Q: What chemical problem does this site pose for an antibody?

A: The target, a bacterial antibiotic biosynthesis monooxygenase, presents a helical stretch and neighbouring loops rich in glutamine and charged residues. A binder must replace the water around these polar groups with suitable partners, while covering the little nonpolar surface available. All structures and binding outcomes here are computed, not measured.

Q: The target sequence is: MFAVIYRFKLKPQQEKSYQQYWRTIVNYFVKHRGAMGCCLHKGEDGLWLAYSRWPDKATRDAAWPGGQAPNENLPIEIKETIRKMQAIRQENQDLEQYDELCFDVVEDLLNFVDA

The starting antibody Fv is: VH: QVQLTESGPGLVAPSQSLSITCTVSGFSLTKSVVHWVRQPPGKGLEWLVVIRSSGETRYNSALKSRLSISKDNSKSQVFLKMNSLQTDDTAMYYCARFSSSGYWGQGTTLTVSS VL: DIELTQSPATLSVTPGDSVSLSCRASQSNITPIHWYQQKSHESPRLLIKYDDRLNSGIPSRFSGSGSGTDFTLSINSVETEDFGMYFCQQKDGWQATFGGGTKLEIK

In silico complex, binder last:
């Protein structure tokens, strides 16, 4: 398994709308592009962390080549949602920039209880 | 006050190398992204290269073989080097931080002439 | 890579006219468009950021719009200080792309 960690700042007034955009996009990529899911975390100093899982790097790169998805494969609603999320991301990364971190998952001991 | 200032040689002969320095103030290179952009006389803007906070870089693919970028975080300086200069490399060279306010240096002119 | 095509290359107008400048992306993009003005012998000046947000200190006669591949900078009632070059830009956190520019000149 392959993991990607995104780090970014968010302003308080951006948090609710960012979460809504993020949820819409993650649900689409899980259903249609091979993503295995994502956890969004809020840290103490206004730093947010998104932990995202993929079967492998090749599946992630095909779904999100160079940080941009292919035009012909995305519904208009998804493209518009990505643009709104990217505007928030770019604004905050323009002030304080964090690189994505990529990992091979060596051991997975996460335990989820069914609802 | 965010400020970027370019300094370079001005005039260089063909086949020689360019070295330009971007000196920044009002922000930290450990948290920010700096780009180089050039503009030939009377022409548009051409993106050259980026250096990110981590030191990772990406180059304009057409110029990749001739470009290198580095930085010194403690001196607040970014260095652009370009090899094998030709007359069509004559341009104004800018360093820029594409922040939400769009900070650019005043530029430095490079003329490549024999 | 994404290419940005601006049209027209030159736009001749009289002060007081309202104009629209076009920027077309080579593929439907998911990153915002930014607009710059450049006057002779000056560095580029950011006008519009993130598709439609006016930069601080920019007059409200400037506006941005568009979606998909087609983006527009609008100037309502051009003033004499508005003549110069206009560039669209797209960036993705790694690289940036600029359009070829539109020259706005007095008729």
């Amino acid at each position: 398994m392959f993991a990607v960690i995104y780090r970014f700042k968010l302003k308080p007034q951006q948090e609710k709308s960012y979460q809504q955009y993020w949820r819409t996009i993650v649900n689409y990529f899980v259903k249609h592009r091979g993503a295995m899911g994502c956890c969004l975390h809020k840290g103490e100093d206004g730093l947010w962390l998104a932990y995202s899982r993929w079967p492998d790097k090749a599946t992630r790169d095909a779904a999100w080549p160079g940080g941009q998805a292919p035009n012909e494969n995305l519904p208009i609603e998804i493209k518009e949602t990505i643009r709104k999320m990217q505007a928030i991301r770019q604004e905050n990364q323009d002030l304080e920039q964090y690189d994505e971190l990529c990992f091979d998952v060596v051991e997975d001991l996460l335990n989820f209880v069914d609802a | 006050q965010v400020q970027l200032t370019e300094s370079g040689p001005g005039l260089v002969a063909p086949s020689q190398s360019l070295s330009i320095t971007c000196t920044v103030s009002g922000f930290s290179l450990t948290k920010s992204v700096v780009h180089w952009v050039r503009q030939p006389p009377g022409k548009g803007l051409e993106w050259l290269v980026v250096i990110r906070s981590s030191g990772e870089t990406r180059y304009n693919s057409a110029l990749k073989s001739r470009l290198s970028i580095s930085k010194d975080n403690s001196k607040s300086q970014v260095f652009l080097k370009m090899n094998s200069l030709q007359t069509d490399d004559t341009a104004m060279y800018y360093c820029a931080r594409f922040s939400s306010s769009g900070y650019w240096g005043q530029g430095t002119t490079l003329t490549v002439s024999s | 890579d994404i290419e940005l095509t601006q049209s027209p290359a030159t736009l001749s107008v009289t002060p007081g006219d309202s104009v629209s400048l076009s920027c077309r992306a080579s593929q439907s993009n998911i990153t915002p468009i930014h607009w710059y003005q450049q006057k002779s012998h000056e560095s580029p000046r950011l006008l519009i950021k993130y598709d439609d947000r006016l930069n601080s200190g920019i007059p409200s006669r400037f506006s941005g719009s568009g979606s998909g591949t087609d983006f527009t900078l609008s100037i309502n009632s051009v003033e004499t200080e508005d003549f110069g070059m206009y560039f669209c830009q797209q960036k993705d956190g790694w690289q940036a792309t600029f359009g070829g520019g539109t020259k706005l000149e007095i008729k």

How are residues named?

A: H: and L: mark the antibody's heavy and light chains, each numbered sequentially, and target residues have no prefix. Each trial is compared with the reference, the best design so far.

Q: What does L:Ile33 to Val in CDR-L1 do?

A: Predicted affinity is essentially unchanged. Either side chain only grazes Arg83, so removing a methyl group probably matters little. The starting design remains the reference.

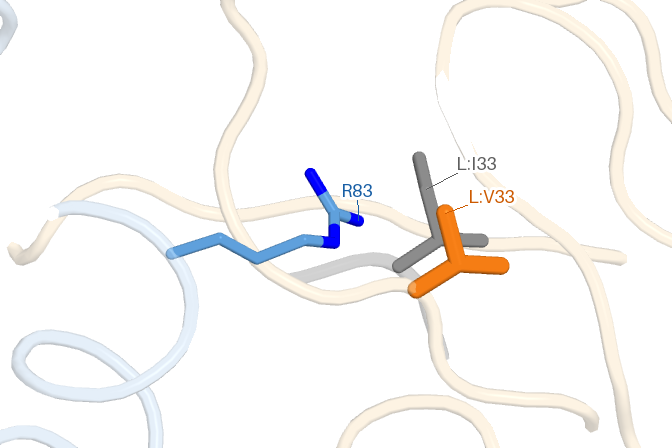
L:Ile33 to Val near Arg83, with the old side chain gray, the new one orange and target residues blue. These views use one predicted model apiece and draw its polar contacts as dashes; the text goes by what most predictions agree on, which may be fewer bonds.

Q: And H:Ser54 to Arg in CDR-H2?

A: Predicted affinity decreases sharply, and the substitution is dropped. Serine hydrogen-bonds to Asp99, whereas the variant has no reliable pose. Arginine might seem a natural partner for aspartate, but it may be too long for this spot.

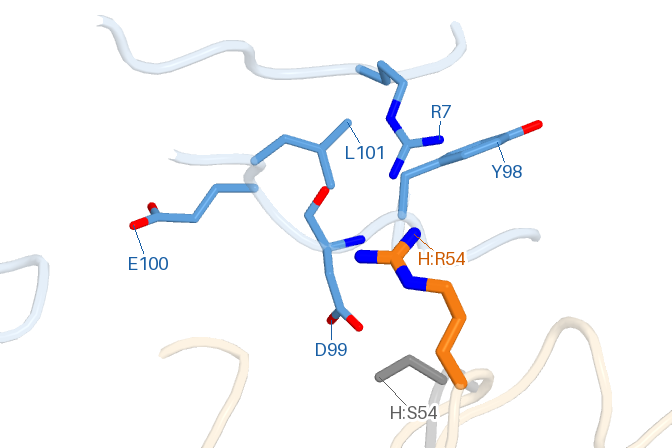
H:Ser54 to Arg, overlaid on the earlier design's pose, with Arg7, Tyr98, Asp99 and Glu100.

Q: What about H:Ser53 to Lys in CDR-H2, together with L:Pro32 to Leu in CDR-L1?

A: This variant is predicted to bind far more weakly and is set aside. In the reference, H:Ser53 hydrogen-bonds to Gln97 and L:Pro32 rests against Ala87. Larger residues could crowd either site, but the new pose is too uncertain to tell.

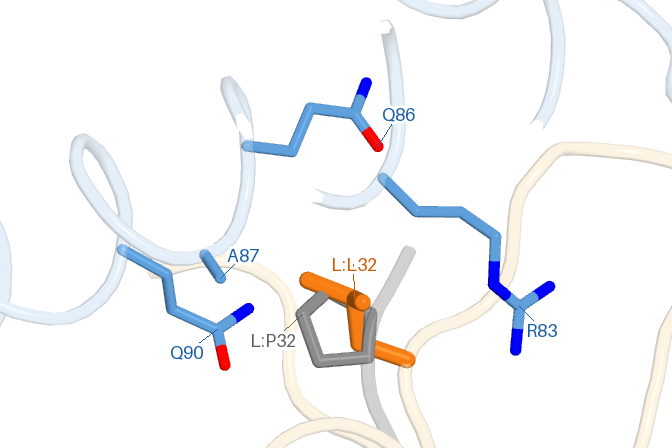
L:Pro32 to Leu with Arg83, Gln86, Ala87 and Gln90.

Q: How does L:Ile30 to Leu fare alongside L:Lys91 to Trp?

A: Predicted affinity increases, making this the reference. In CDR-L1, leucine keeps isoleucine's contact with Ile82 and exchanges Trp64 for Asn71 and Lys79. In CDR-L3, tryptophan retains the backbone hydrogen bond and packing with Gln90 and adds Gln93. Lysine's salt bridge to Asp94 goes, but H:Arg97 forms one instead. Better packing with the charge still paired may explain the gain, though neither substitution can be credited alone.

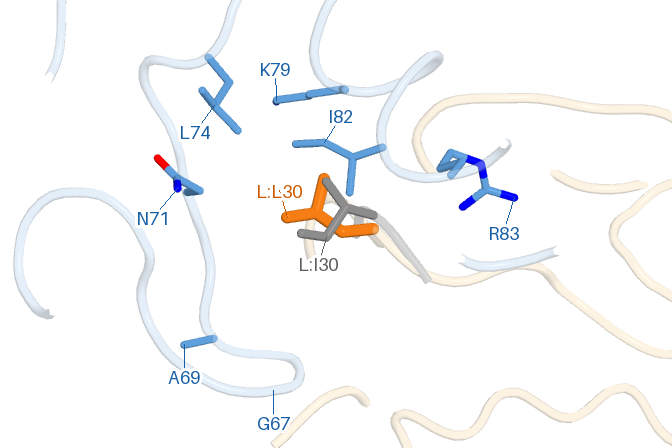
L:Ile30 to Leu with Asn71, Leu74, Lys79, Ile82 and Arg83.

Q: What comes of H:Ser53 to Asp with H:Ser99 to Asn in CDR-H3?

A: There is a large decrease in predicted affinity, so the reference stands. H:Asp53 loses serine's hydrogen bonds to Gln97 and brings negative charge near Asp99. H:Asn99 loses serine's hydrogen bond to Asp94, and the H:Arg97 salt bridge disappears. Repulsion and lost polar partners could both contribute.

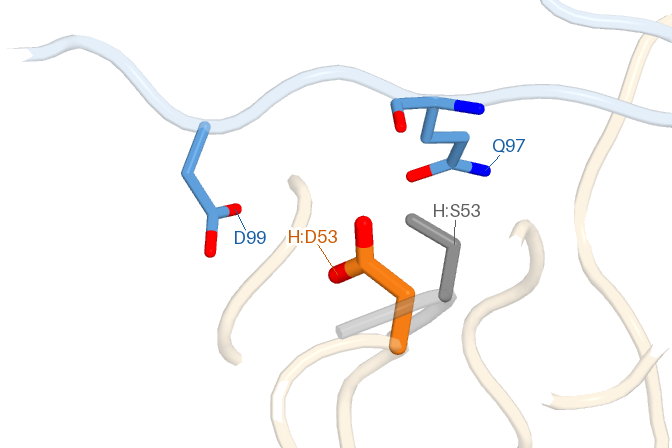
H:Ser53 to Asp with Gln97 and Asp99.

Q: And H:Ser53 to Asn, paired with L:Arg53 to Ala in CDR-L2?

A: The pair is predicted to bind more weakly and is not kept. Asparagine lies against Gln97 and hydrogen-bonds to its backbone, but serine's other bonds to it vanish, as does the packing of H:Arg52 there. Alanine cannot replace arginine's salt bridge to Glu91. Either loss could be responsible.

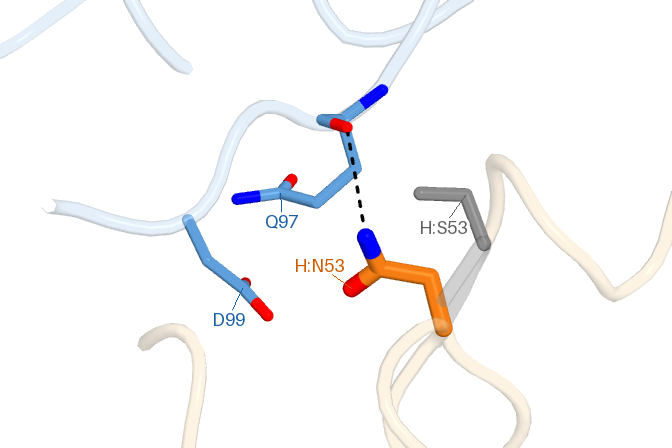
H:Ser53 to Asn with Gln97 and Asp99.

Q: What does L:Asn29 to Leu in CDR-L1 do?

A: Predicted affinity increases, and L:Leu29 joins the reference. Both residues hydrogen-bond to Arg83 through their backbone, so the contacts do not explain the gain.

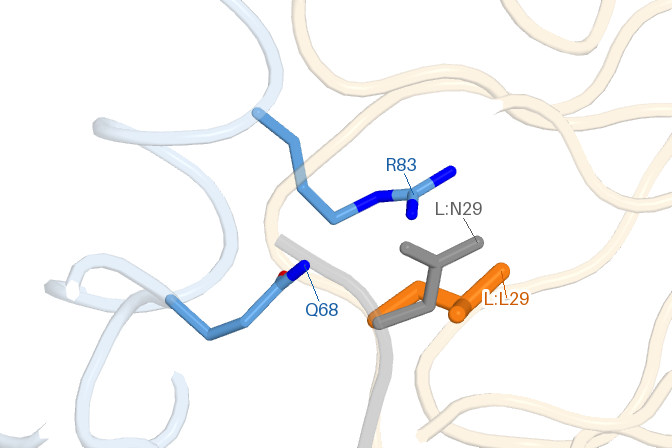
L:Asn29 to Leu with Gln68 and Arg83.

Q: What about H:Arg97 to Lys in CDR-H3 with L:Tyr50 to Lys in CDR-L2?

A: Together they decrease predicted affinity, and neither is kept. H:Lys97 only brushes Gln93 and Asp94, without arginine's salt bridge. Tyrosine lies across Ala87, Gln90 and Glu91 and hydrogen-bonds to the Glu91 backbone, whereas L:Lys50 keeps the Ala87 packing and forms a salt bridge to Glu91. L:Arg53 loses its own bridge there, so that ion pair merely changes hands.

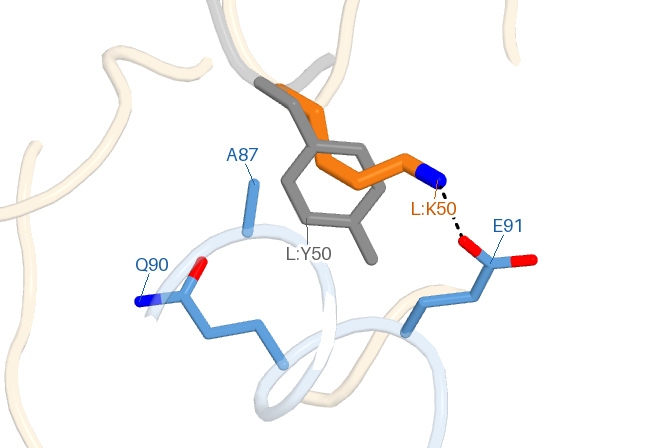
L:Tyr50 to Lys with Ala87, Gln90 and Glu91.

Q: And H:Arg97 to Lys with H:Ser100 to Gly, both in CDR-H3?

A: Predicted affinity stays about level, and the reference holds. Here lysine preserves the Asp94 salt bridge. Glycine gives up serine's packing on Glu91 and hydrogen bonds to Asp94, while H:Ser99 trades its Asp94 bond for contact with Gln93. These serine bonds seem dispensable here, perhaps because water can replace them.

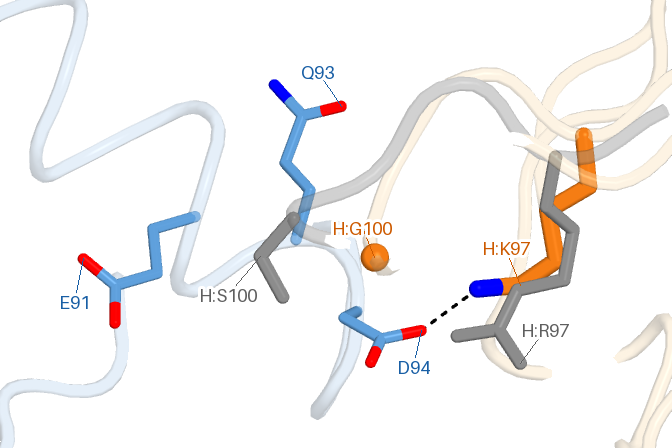
H:Ser100 to Gly and H:Arg97 to Lys with Glu91, Gln93 and Asp94.

Q: What does H:Ser53 to Ala do?

A: The design is predicted to bind more tightly and becomes the reference. Alanine keeps the backbone hydrogen bond to Gln97 while shedding those made by the hydroxyl, and H:Glu56 no longer sits close to the like-charged Asp99. The hydroxyl may not repay the cost of stripping away its water. Every larger replacement tried here accompanies a predicted loss, suggesting limited room, although each comes with another substitution.

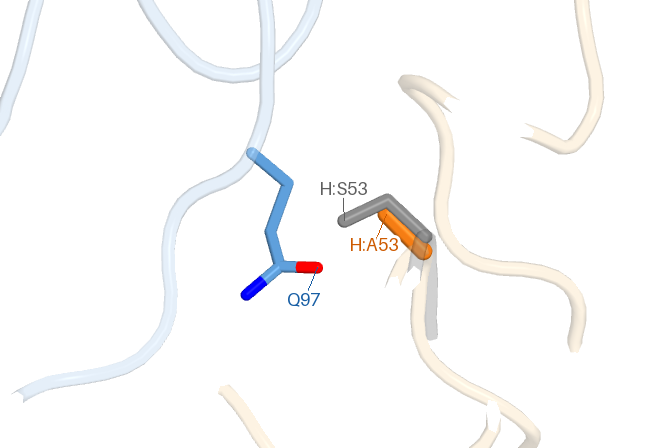
H:Ser53 to Ala with Gln97.

Q: How does L:Tyr50 to Arg fare?

A: Predicted affinity decreases, so tyrosine stays. Arginine touches Ala87 and forms a salt bridge to Glu91, but loses the Gln90 packing and the bond to the Glu91 backbone. As with lysine, L:Arg53 loses its bridge. A positive charge here apparently competes for an acid that already has a partner, while sacrificing the ring's broad contact.

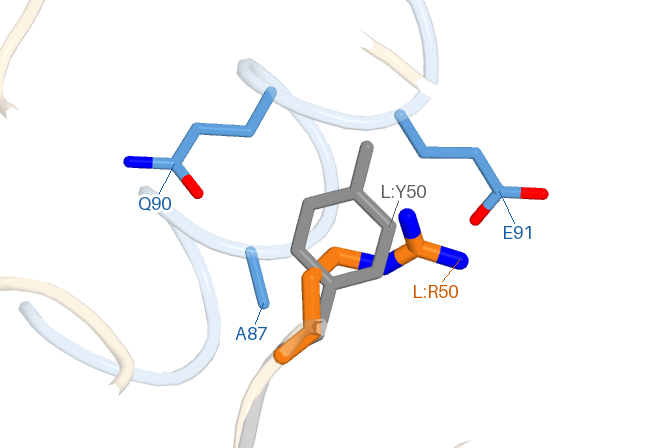
L:Tyr50 to Arg with Ala87, Gln90 and Glu91.

Q: What about H:Val33 to Tyr in CDR-H1?

A: It makes little difference to predicted affinity, and valine stays. Valine simply packs against Gln97, while tyrosine also reaches Asp99 and hydrogen-bonds along Gln97 to Asp99. Salt bridges appear from H:Lys31 to Glu96 and from H:Arg52 to Glu100. However, H:Arg52 and H:Ala53 lose contacts with Gln97, and H:Arg97 loses its Asp94 bridge, so gains and losses plausibly cancel.

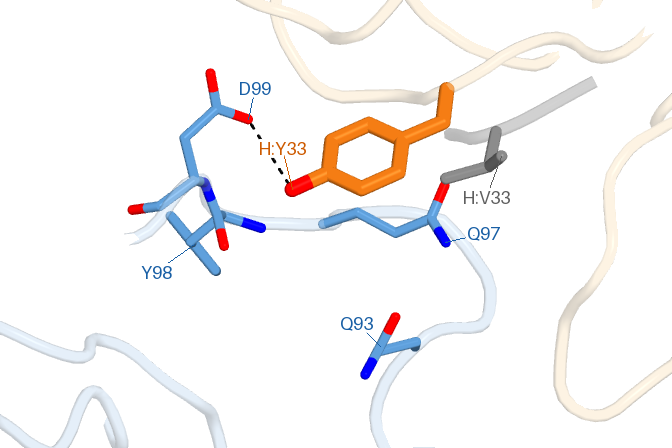
H:Val33 to Tyr with Gln93, Gln97, Tyr98 and Asp99.

Q: And L:Gln27 to Ile in CDR-L1?

A: The variant is predicted to bind about as tightly as the reference, which stands. Glutamine leans on Pro70 and isoleucine finds no lasting contact, suggesting that this edge contributes little.

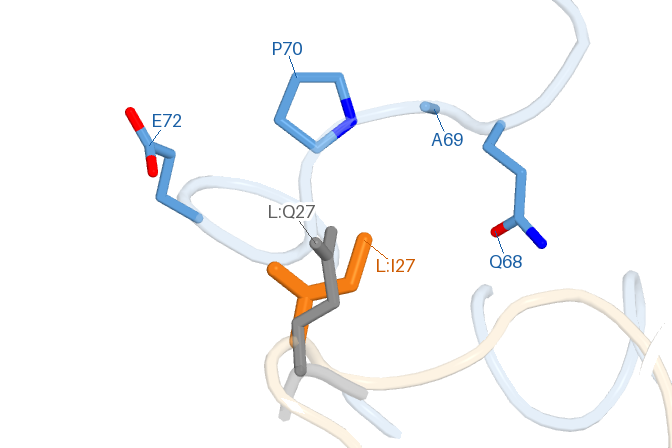
L:Gln27 to Ile with Gln68, Ala69, Pro70 and Glu72.

Q: What does H:Ser101 to Thr in CDR-H3 do?

A: Predicted affinity hardly moves, and serine is retained. Both residues only skim Asp94, so the added methyl probably has little to pack against.

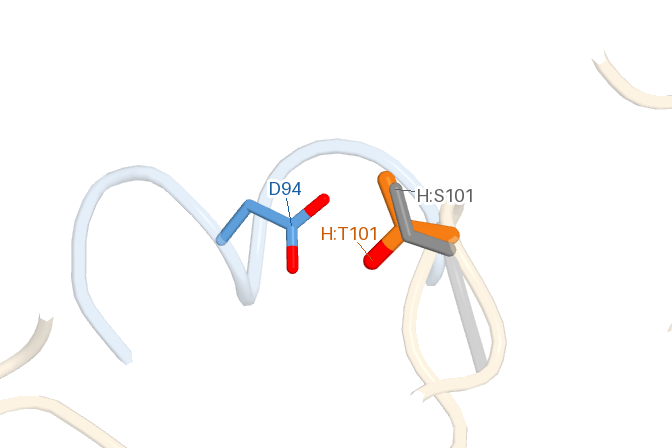
H:Ser101 to Thr with Asp94.

Q: What about H:Ala53 to Gly?

A: Glycine is predicted to bind more weakly, so alanine stays. The backbone hydrogen bond to Gln97 is lost, along with H:Arg52's packing there, even though H:Lys31 gains a salt bridge to Glu96. Alanine's methyl may steady the loop while remaining small enough to fit.

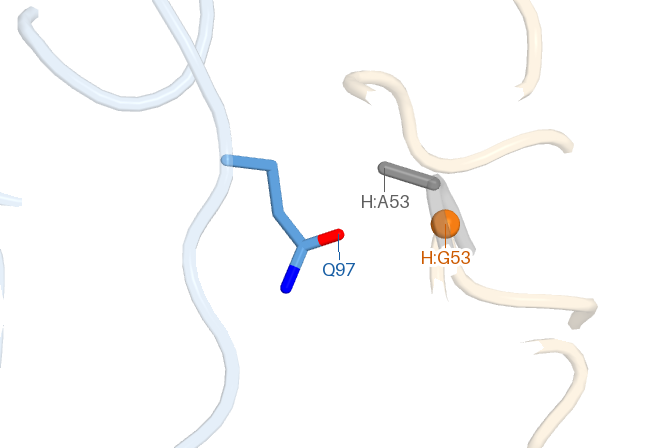
H:Ala53 to Gly with Gln97.

Q: And L:Pro32 to Ala?

A: Predicted affinity decreases steeply, and proline is kept. Its ring nestles against Gln86, Ala87 and Gln90, whereas alanine only grazes Arg83, and L:Tyr50's neighbour on Gln90, L:His34, loses its hydrogen bond. Proline probably supplies both a close fit and a rigid loop, which is also consistent with the trial containing leucine here.

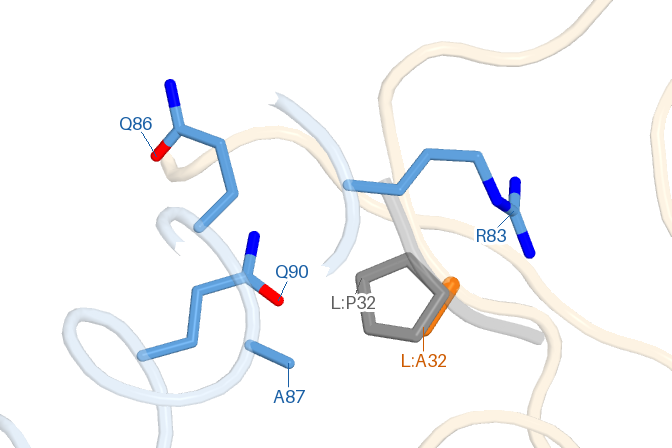
L:Pro32 to Ala with Arg83, Gln86, Ala87 and Gln90.

Q: Which design is best overall?

A: It carries H:Ser53 to Ala, L:Asn29 to Leu, L:Ile30 to Leu and L:Lys91 to Trp. Its modelled interface is confident, and it is predicted to bind far more tightly than the start. Its sequence is: VH: QVQLTESGPGLVAPSQSLSITCTVSGFSLTKSVVHWVRQPPGKGLEWLVVIRASGETRYNSALKSRLSISKDNSKSQVFLKMNSLQTDDTAMYYCARFSSSGYWGQGTTLTVSS VL: DIELTQSPATLSVTPGDSVSLSCRASQSLLTPIHWYQQKSHESPRLLIKYDDRLNSGIPSRFSGSGSGTDFTLSINSVETEDFGMYFCQQWDGWQATFGGGTKLEIK

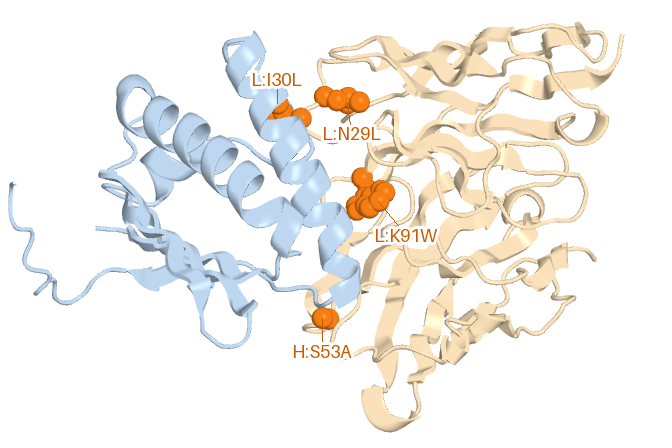
The final complex, with the target pale blue, the binder pale orange and side chains that differ from the start as orange spheres.

Q: What does this target want from a binder?

A: Along the helical stretch from Gln86 to Glu91, the predictions favor rings: L:Pro32 and L:Tyr50. They also favor L:Trp91 on Gln90 in combination with L:Leu30 against Lys79 and Ile82, plus L:Leu29 for reasons that remain unclear.

The best model pairs Arg83 with L:Asp51, Glu91 with L:Arg53, Asp94 with H:Arg97 and Asp99 with H:Arg52. In CDR-H2, the predictions favor small residues: H:Ala53, whose backbone bonds to Gln97, and H:Ser54 beside Asp99.

They disfavor glycine at H:53, arginine at H:54, replacing L:Pro32, and a positive charge at L:50 that competes for Glu91. Bulk or negative charge at H:53 also looks risky, though that evidence comes only from paired substitutions. Extra polar contacts bring no predicted benefit when they displace existing ones.